# Mutations in a minibinder against a Leptospirillum gamma-glutamylcyclotransferase

A glutamine at the end of a helix marked the binding site on the target, glutathione-specific gamma-glutamylcyclotransferase from Leptospirillum. The site also included a group of aliphatic side chains and two proline-containing loops, and a 67-residue minibinder met it with two helices. All structures and binding effects described here were computed rather than measured, and they may be mistaken.

Target sequence: MAWIFTYNELMWDFPYAHQMRKKALLEEHHRSFNYLMTDRWGTPSTPSPGLGFETSGDCRGYAYLVPEEEEDDVLENLEKIHGEHFLLKESSIIVDNQSSEEAFFFLSNRSHPDYIGKLVPQEIVKIAQQGAGPCGTGTDWLIYLYEKFLEIGISDLATDAVMSALRWHGIGGDTGHAHGS

Starting binder, the first lead: MDDPDRWTFGDLLYRLARVGRRHGFSPEQLRRLRALFVAFRDAQDAGRDASAVRRAILEEFERAARR

## Design 1: D11R

D11R reversed the charge of Asp11, which sat in the binder's first helix near the target's similarly charged Glu123. The modelled interaction became much weaker. No reliable binding pose emerged, so the contacts could not explain why removing an apparent repulsion did harm.

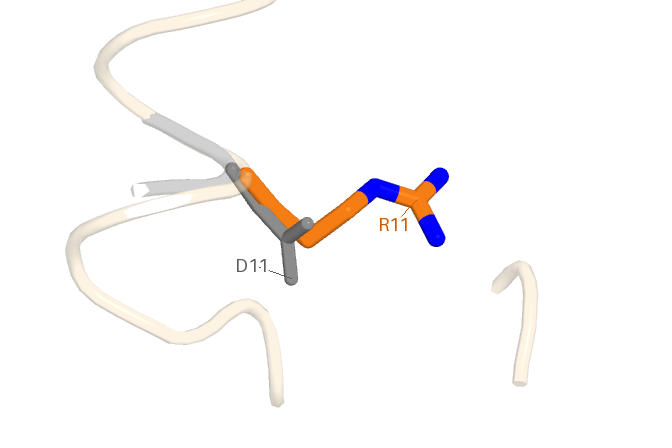
D11R overlaid on the earlier pose, with the old side chain gray and the new one orange; target residues, blue in other close-ups, were too distant to draw. These views use one predicted model apiece and draw its polar contacts as dashes; only those that persist from model to model count as bonds in the text.

## Design 2: L30F and V38Y

L30F and V38Y put aromatic rings on the second helix, where Leu30 had rested against target Pro44 and Val38 against target Pro113. Together they greatly weakened the modelled interaction, and the binder could not be placed with confidence. The prolines may have left little room for larger neighbours, although neither mutation was tested alone.

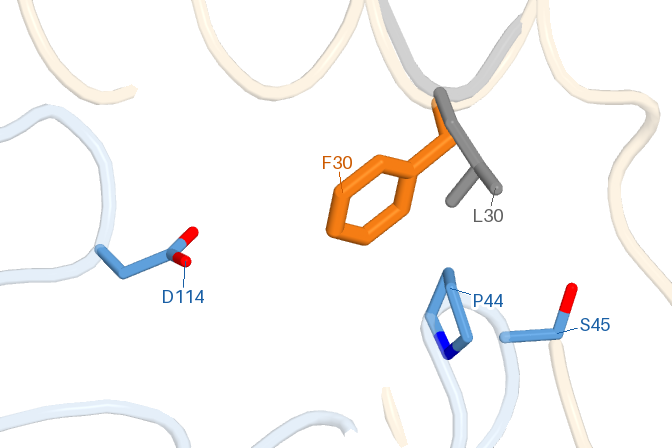
L30F overlaid on the earlier pose, with target Pro44, Ser45 and Asp114.

## Design 3: R34K

R34K shortened a positive side chain in the second helix. Arg34 had touched target Pro113, formed a salt bridge with Asp114 and hydrogen-bonded to the Pro44 backbone. The modelled interaction grew stronger, and this design became the current lead.

Lys34 kept the salt bridge and the Pro113 contact but gave up the hydrogen bond, while binder Arg21 lost its packing against target Gln130. The charge pair probably mattered more than the hydrogen bond, though the contacts did not explain the gain.

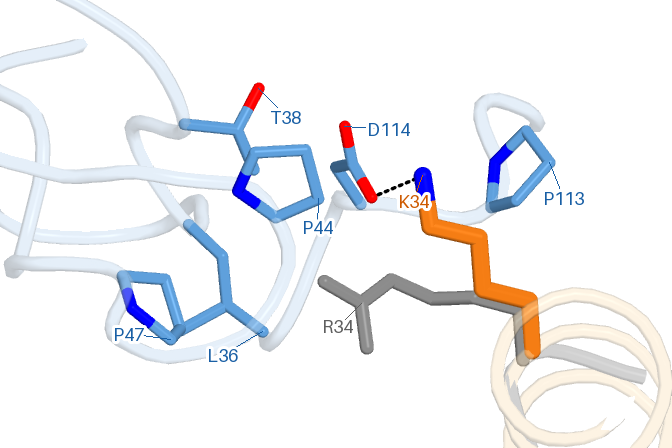
R34K with target Leu36, Thr38, Pro44, Pro47, Pro113 and Asp114.

## Design 4: F9Y

F9Y added a hydroxyl to Phe9, whose ring extended from the first helix onto target Ile116. Relative to the current lead, the modelled interaction was far weaker. The pose was uncertain, but placing a polar group against a hydrophobic surface may have been costly.

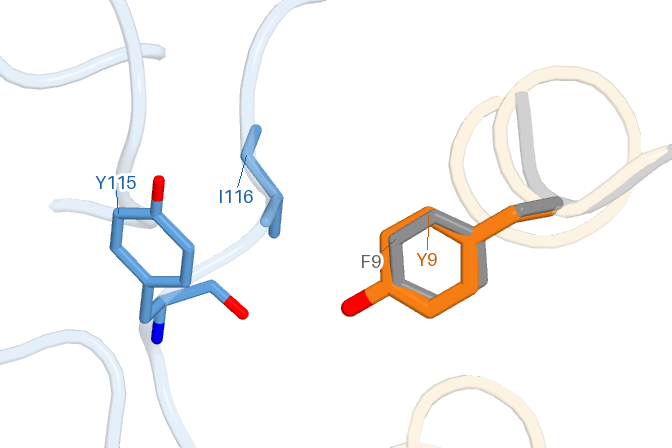
F9Y overlaid on the earlier pose, with target Tyr115 and Ile116.

## Design 5: L30R

L30R replaced the leucine lying against target Pro44 with a long, charged residue. A much weaker modelled interaction followed, without a dependable pose. A proline ring offers a small nonpolar surface, which likely suited leucine better than arginine.

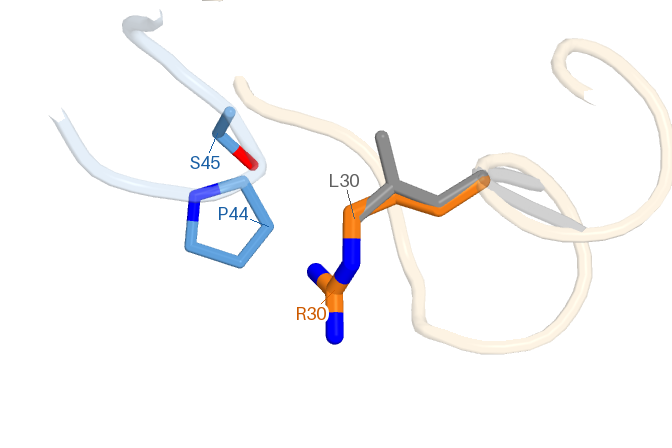
L30R overlaid on the earlier pose, with target Pro44 and Ser45.

## Design 6: A17I

A17I enlarged Ala17, a first-helix residue in contact with target Gln130. The modelled interaction weakened sharply, and the binder's placement became unreliable. Isoleucine may have exceeded the space available between the two proteins.

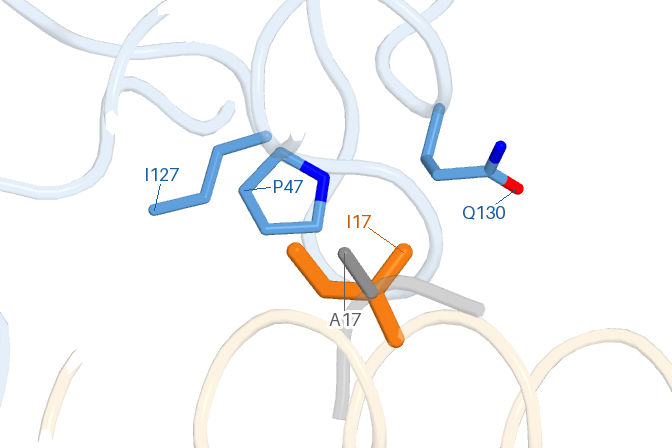
A17I with target Pro47, Ile127 and Gln130.

## Design 7: F9L

F9L exchanged the aromatic ring on target Ile116 for a smaller aliphatic group. This left the modelled interaction much weaker. Leu9 only grazed Ile116, and a new contact between binder Leu13 and target Leu36 did not compensate. Taken with F9Y, the result suggested that the position needed both the reach and the nonpolar character of phenylalanine.

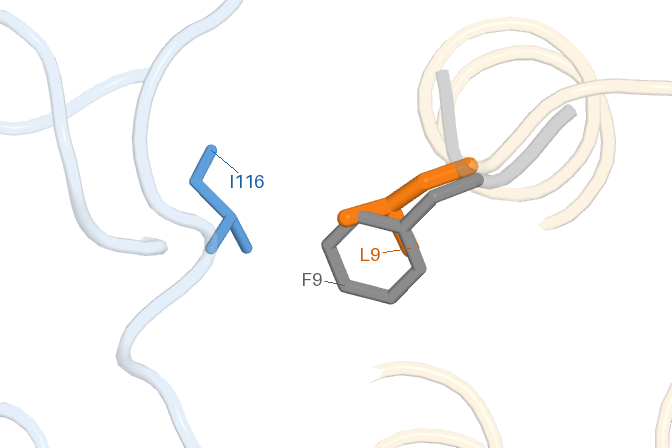
F9L with target Ile116.

## Design 8: R41P

R41P introduced proline into the second helix, where Arg41 of the current lead lightly brushed target Arg110, Tyr115 and Ile116. The modelled interaction lost much of its strength, and no trustworthy pose was found. Proline lacks the backbone hydrogen-bond donor that a helix relies on and may have distorted this one.

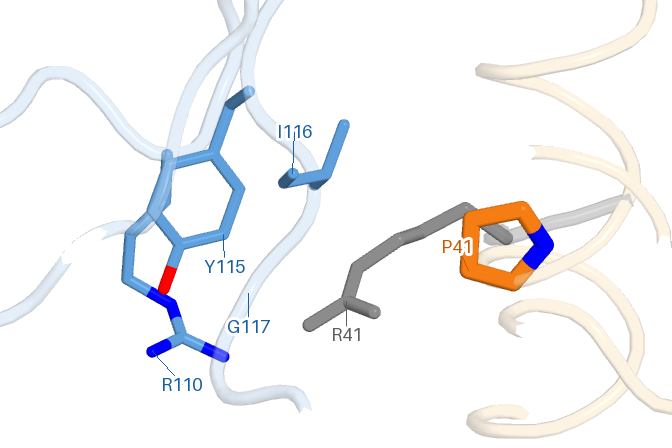
R41P overlaid on the earlier pose, with target Arg110, Tyr115, Ile116 and Gly117.

## Design 9: T8S and A17S

T8S altered a binder loop residue that just reached target Glu123, while A17S added a hydroxyl to the alanine against target Gln130. With both serines, the modelled interaction was far weaker and the pose unresolved. Serine is more polar than alanine and less favorable in helices, but either mutation could have been responsible.

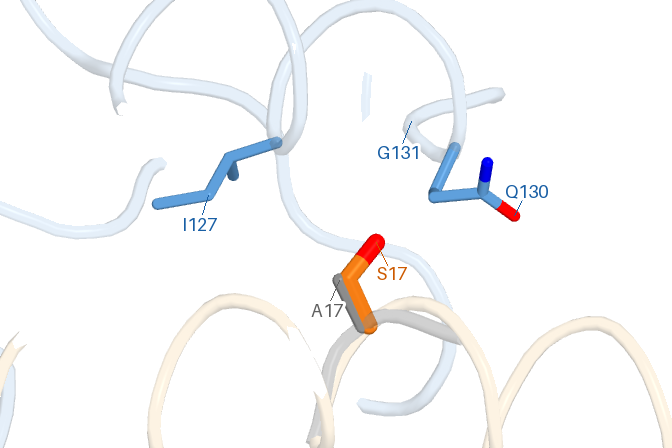
A17S overlaid on the earlier pose, with target Ile127, Gln130 and Gly131.

## Design 10: F25Y

F25Y changed the loop between the binder's helices, where Phe25 lay against target Ser45 and hydrogen-bonded to it through its own backbone. The result was a stronger modelled interaction, so the current lead now carried R34K and F25Y.

Tyr25 stayed against Ser45 without the backbone hydrogen bond. Its hydroxyl may have suited a partly exposed loop, but no new contact accounted for the improvement.

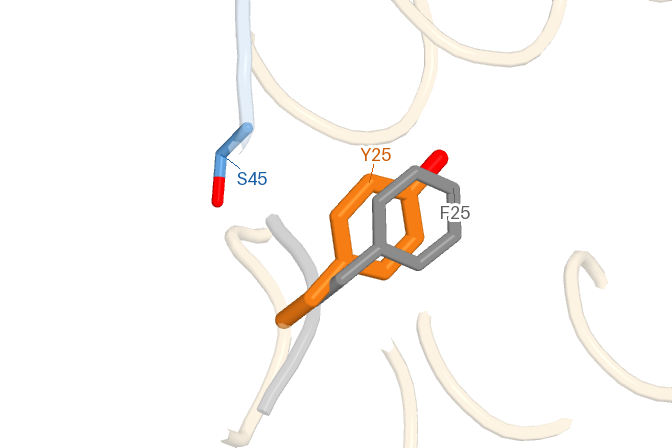
F25Y with target Ser45.

## Design 11: R18H

R18H placed histidine in the first helix, where Arg18 leaned on target Gln130. The strength of the modelled interaction was essentially unchanged, and the mutation was not carried forward. His18 retained the packing and added a hydrogen bond to Gln130. Such a bond may bring little when it merely replaces one to water.

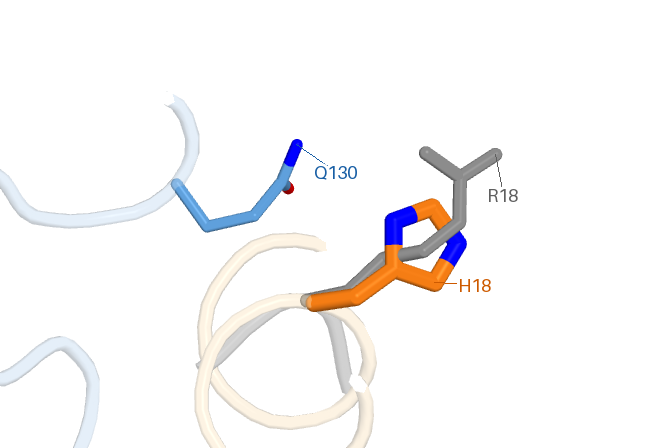
R18H with target Gln130.

## Design 12: L13M and R21K

L13M and R21K both fell in the first helix. Leu13 had nestled among target Leu36, Ile116 and Ile127, while Arg21 had touched target Thr46 and hydrogen-bonded to the Gln129 backbone. The pair made the modelled interaction much weaker, with no convincing pose. Flexible methionine may have fitted the hydrophobic patch poorly, or lysine may have missed the backbone; the effects could not be separated.

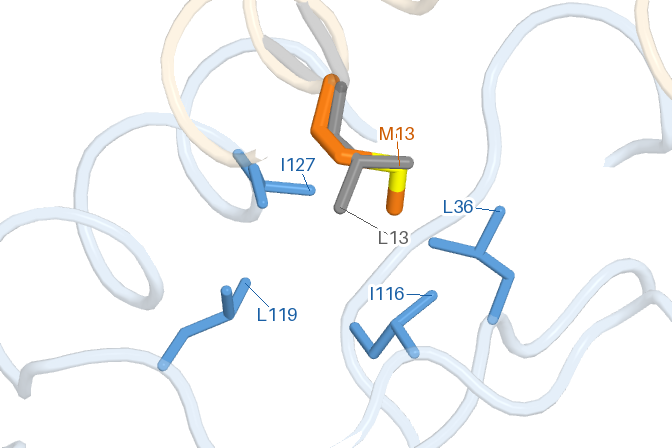
L13M overlaid on the earlier pose, with target Leu36, Ile116, Leu119 and Ile127.

## Design 13: T8H

T8H replaced the threonine just before the first helix, which made only glancing contact with target Glu123. The modelled interaction weakened greatly, and the pose was in doubt. So slight a contact did not explain the loss. Threonine often caps the start of a helix, and histidine may have disturbed such a role.

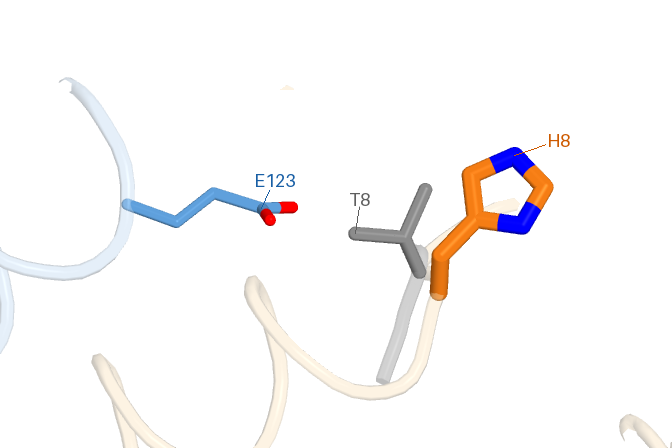
T8H overlaid on the earlier pose, with target Glu123.

## Design 14: R41F

R41F removed an arginine that, in the current lead, hydrogen-bonded to the backbone of target His112 and Tyr115. The modelled interaction came out far weaker, with no secure placement of the binder. Neither phenylalanine nor the earlier proline could donate side-chain hydrogen bonds, which suggested that this target loop preferred a long polar partner.

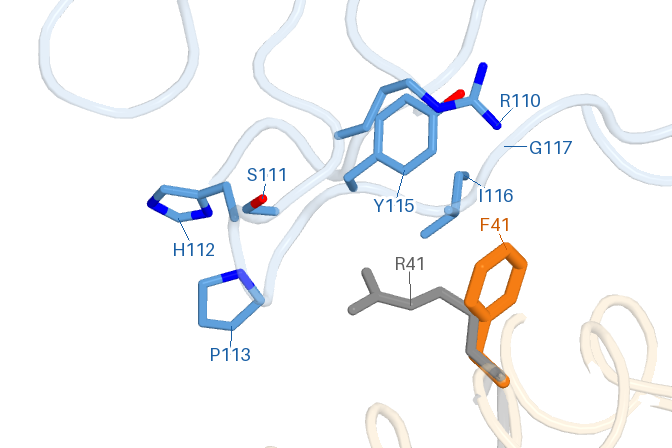
R41F overlaid on the earlier pose, with target Arg110, Ser111, His112, Pro113, Tyr115, Ile116 and Gly117.

## Design 15: G10A and A17V

G10A and A17V enlarged two small residues in the first helix. Gly10 had scarcely reached target Leu119 and Glu123, and Ala17 had rested on target Gln130. The modelled interaction strengthened, and both mutations joined the current lead.

Ala10 now pressed against Glu123, and binder Asp11 no longer lay close to that like charge. Val17 kept the Gln130 contact and also reached target Thr46 and Pro47, perhaps filling a space too tight for isoleucine. Alanine may also have steadied the helix relative to glycine, but neither mutation could be credited alone.

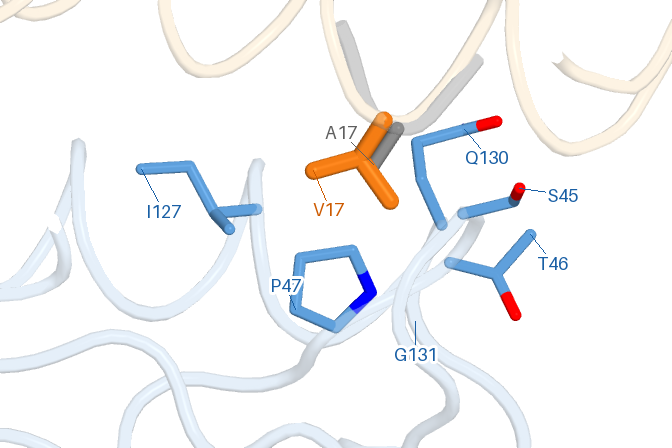
A17V with target Ser45, Thr46, Pro47, Ile127, Gln130 and Gly131.

## The final design: G10A, A17V, F25Y and R34K

Design 15 was the best overall. Its modelled interaction was far stronger than that of the starting binder, and its interface was predicted with confidence.

Final sequence: MDDPDRWTFADLLYRLVRVGRRHGYSPEQLRRLKALFVAFRDAQDAGRDASAVRRAILEEFERAARR

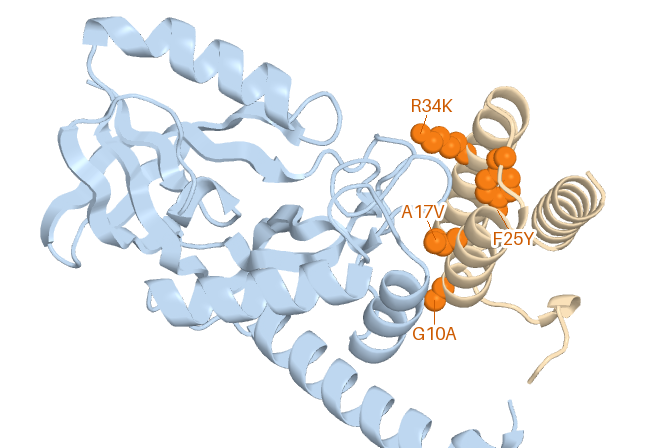
The final complex, with the target pale blue, the binder pale orange and the side chains changed by G10A, A17V, F25Y and R34K as orange spheres.

## What the predictions favored

On the binder's first helix, the predictions favored nonpolar side chains of closely matched size: Phe9 against target Ile116, Leu13 against Ile116 and Ile127, and the jointly introduced Ala10 and Val17 against Glu123 and the Thr46, Pro47 and Gln130 surface, respectively. Binder Tyr14 and Arg18 also flanked target Gln130, with histidine tolerated at position 18, and binder Arg21 hydrogen-bonded to the target's Gln129 backbone.

Beyond that helix, the preferred binder had Tyr25 against target Ser45, the aliphatic Leu30 and Val38 against the target's Pro44 and Pro113, Lys34 paired with target Asp114, and Arg41 available to bond with the target's loop backbone.

The predictions argued against tyrosine or leucine at binder position 9, histidine at 8, arginine at 11 or 30, isoleucine at 17, and proline or phenylalanine at 41. They also disfavored L30F with V38Y, T8S with A17S, and L13M with R21K, each judged only as a pair.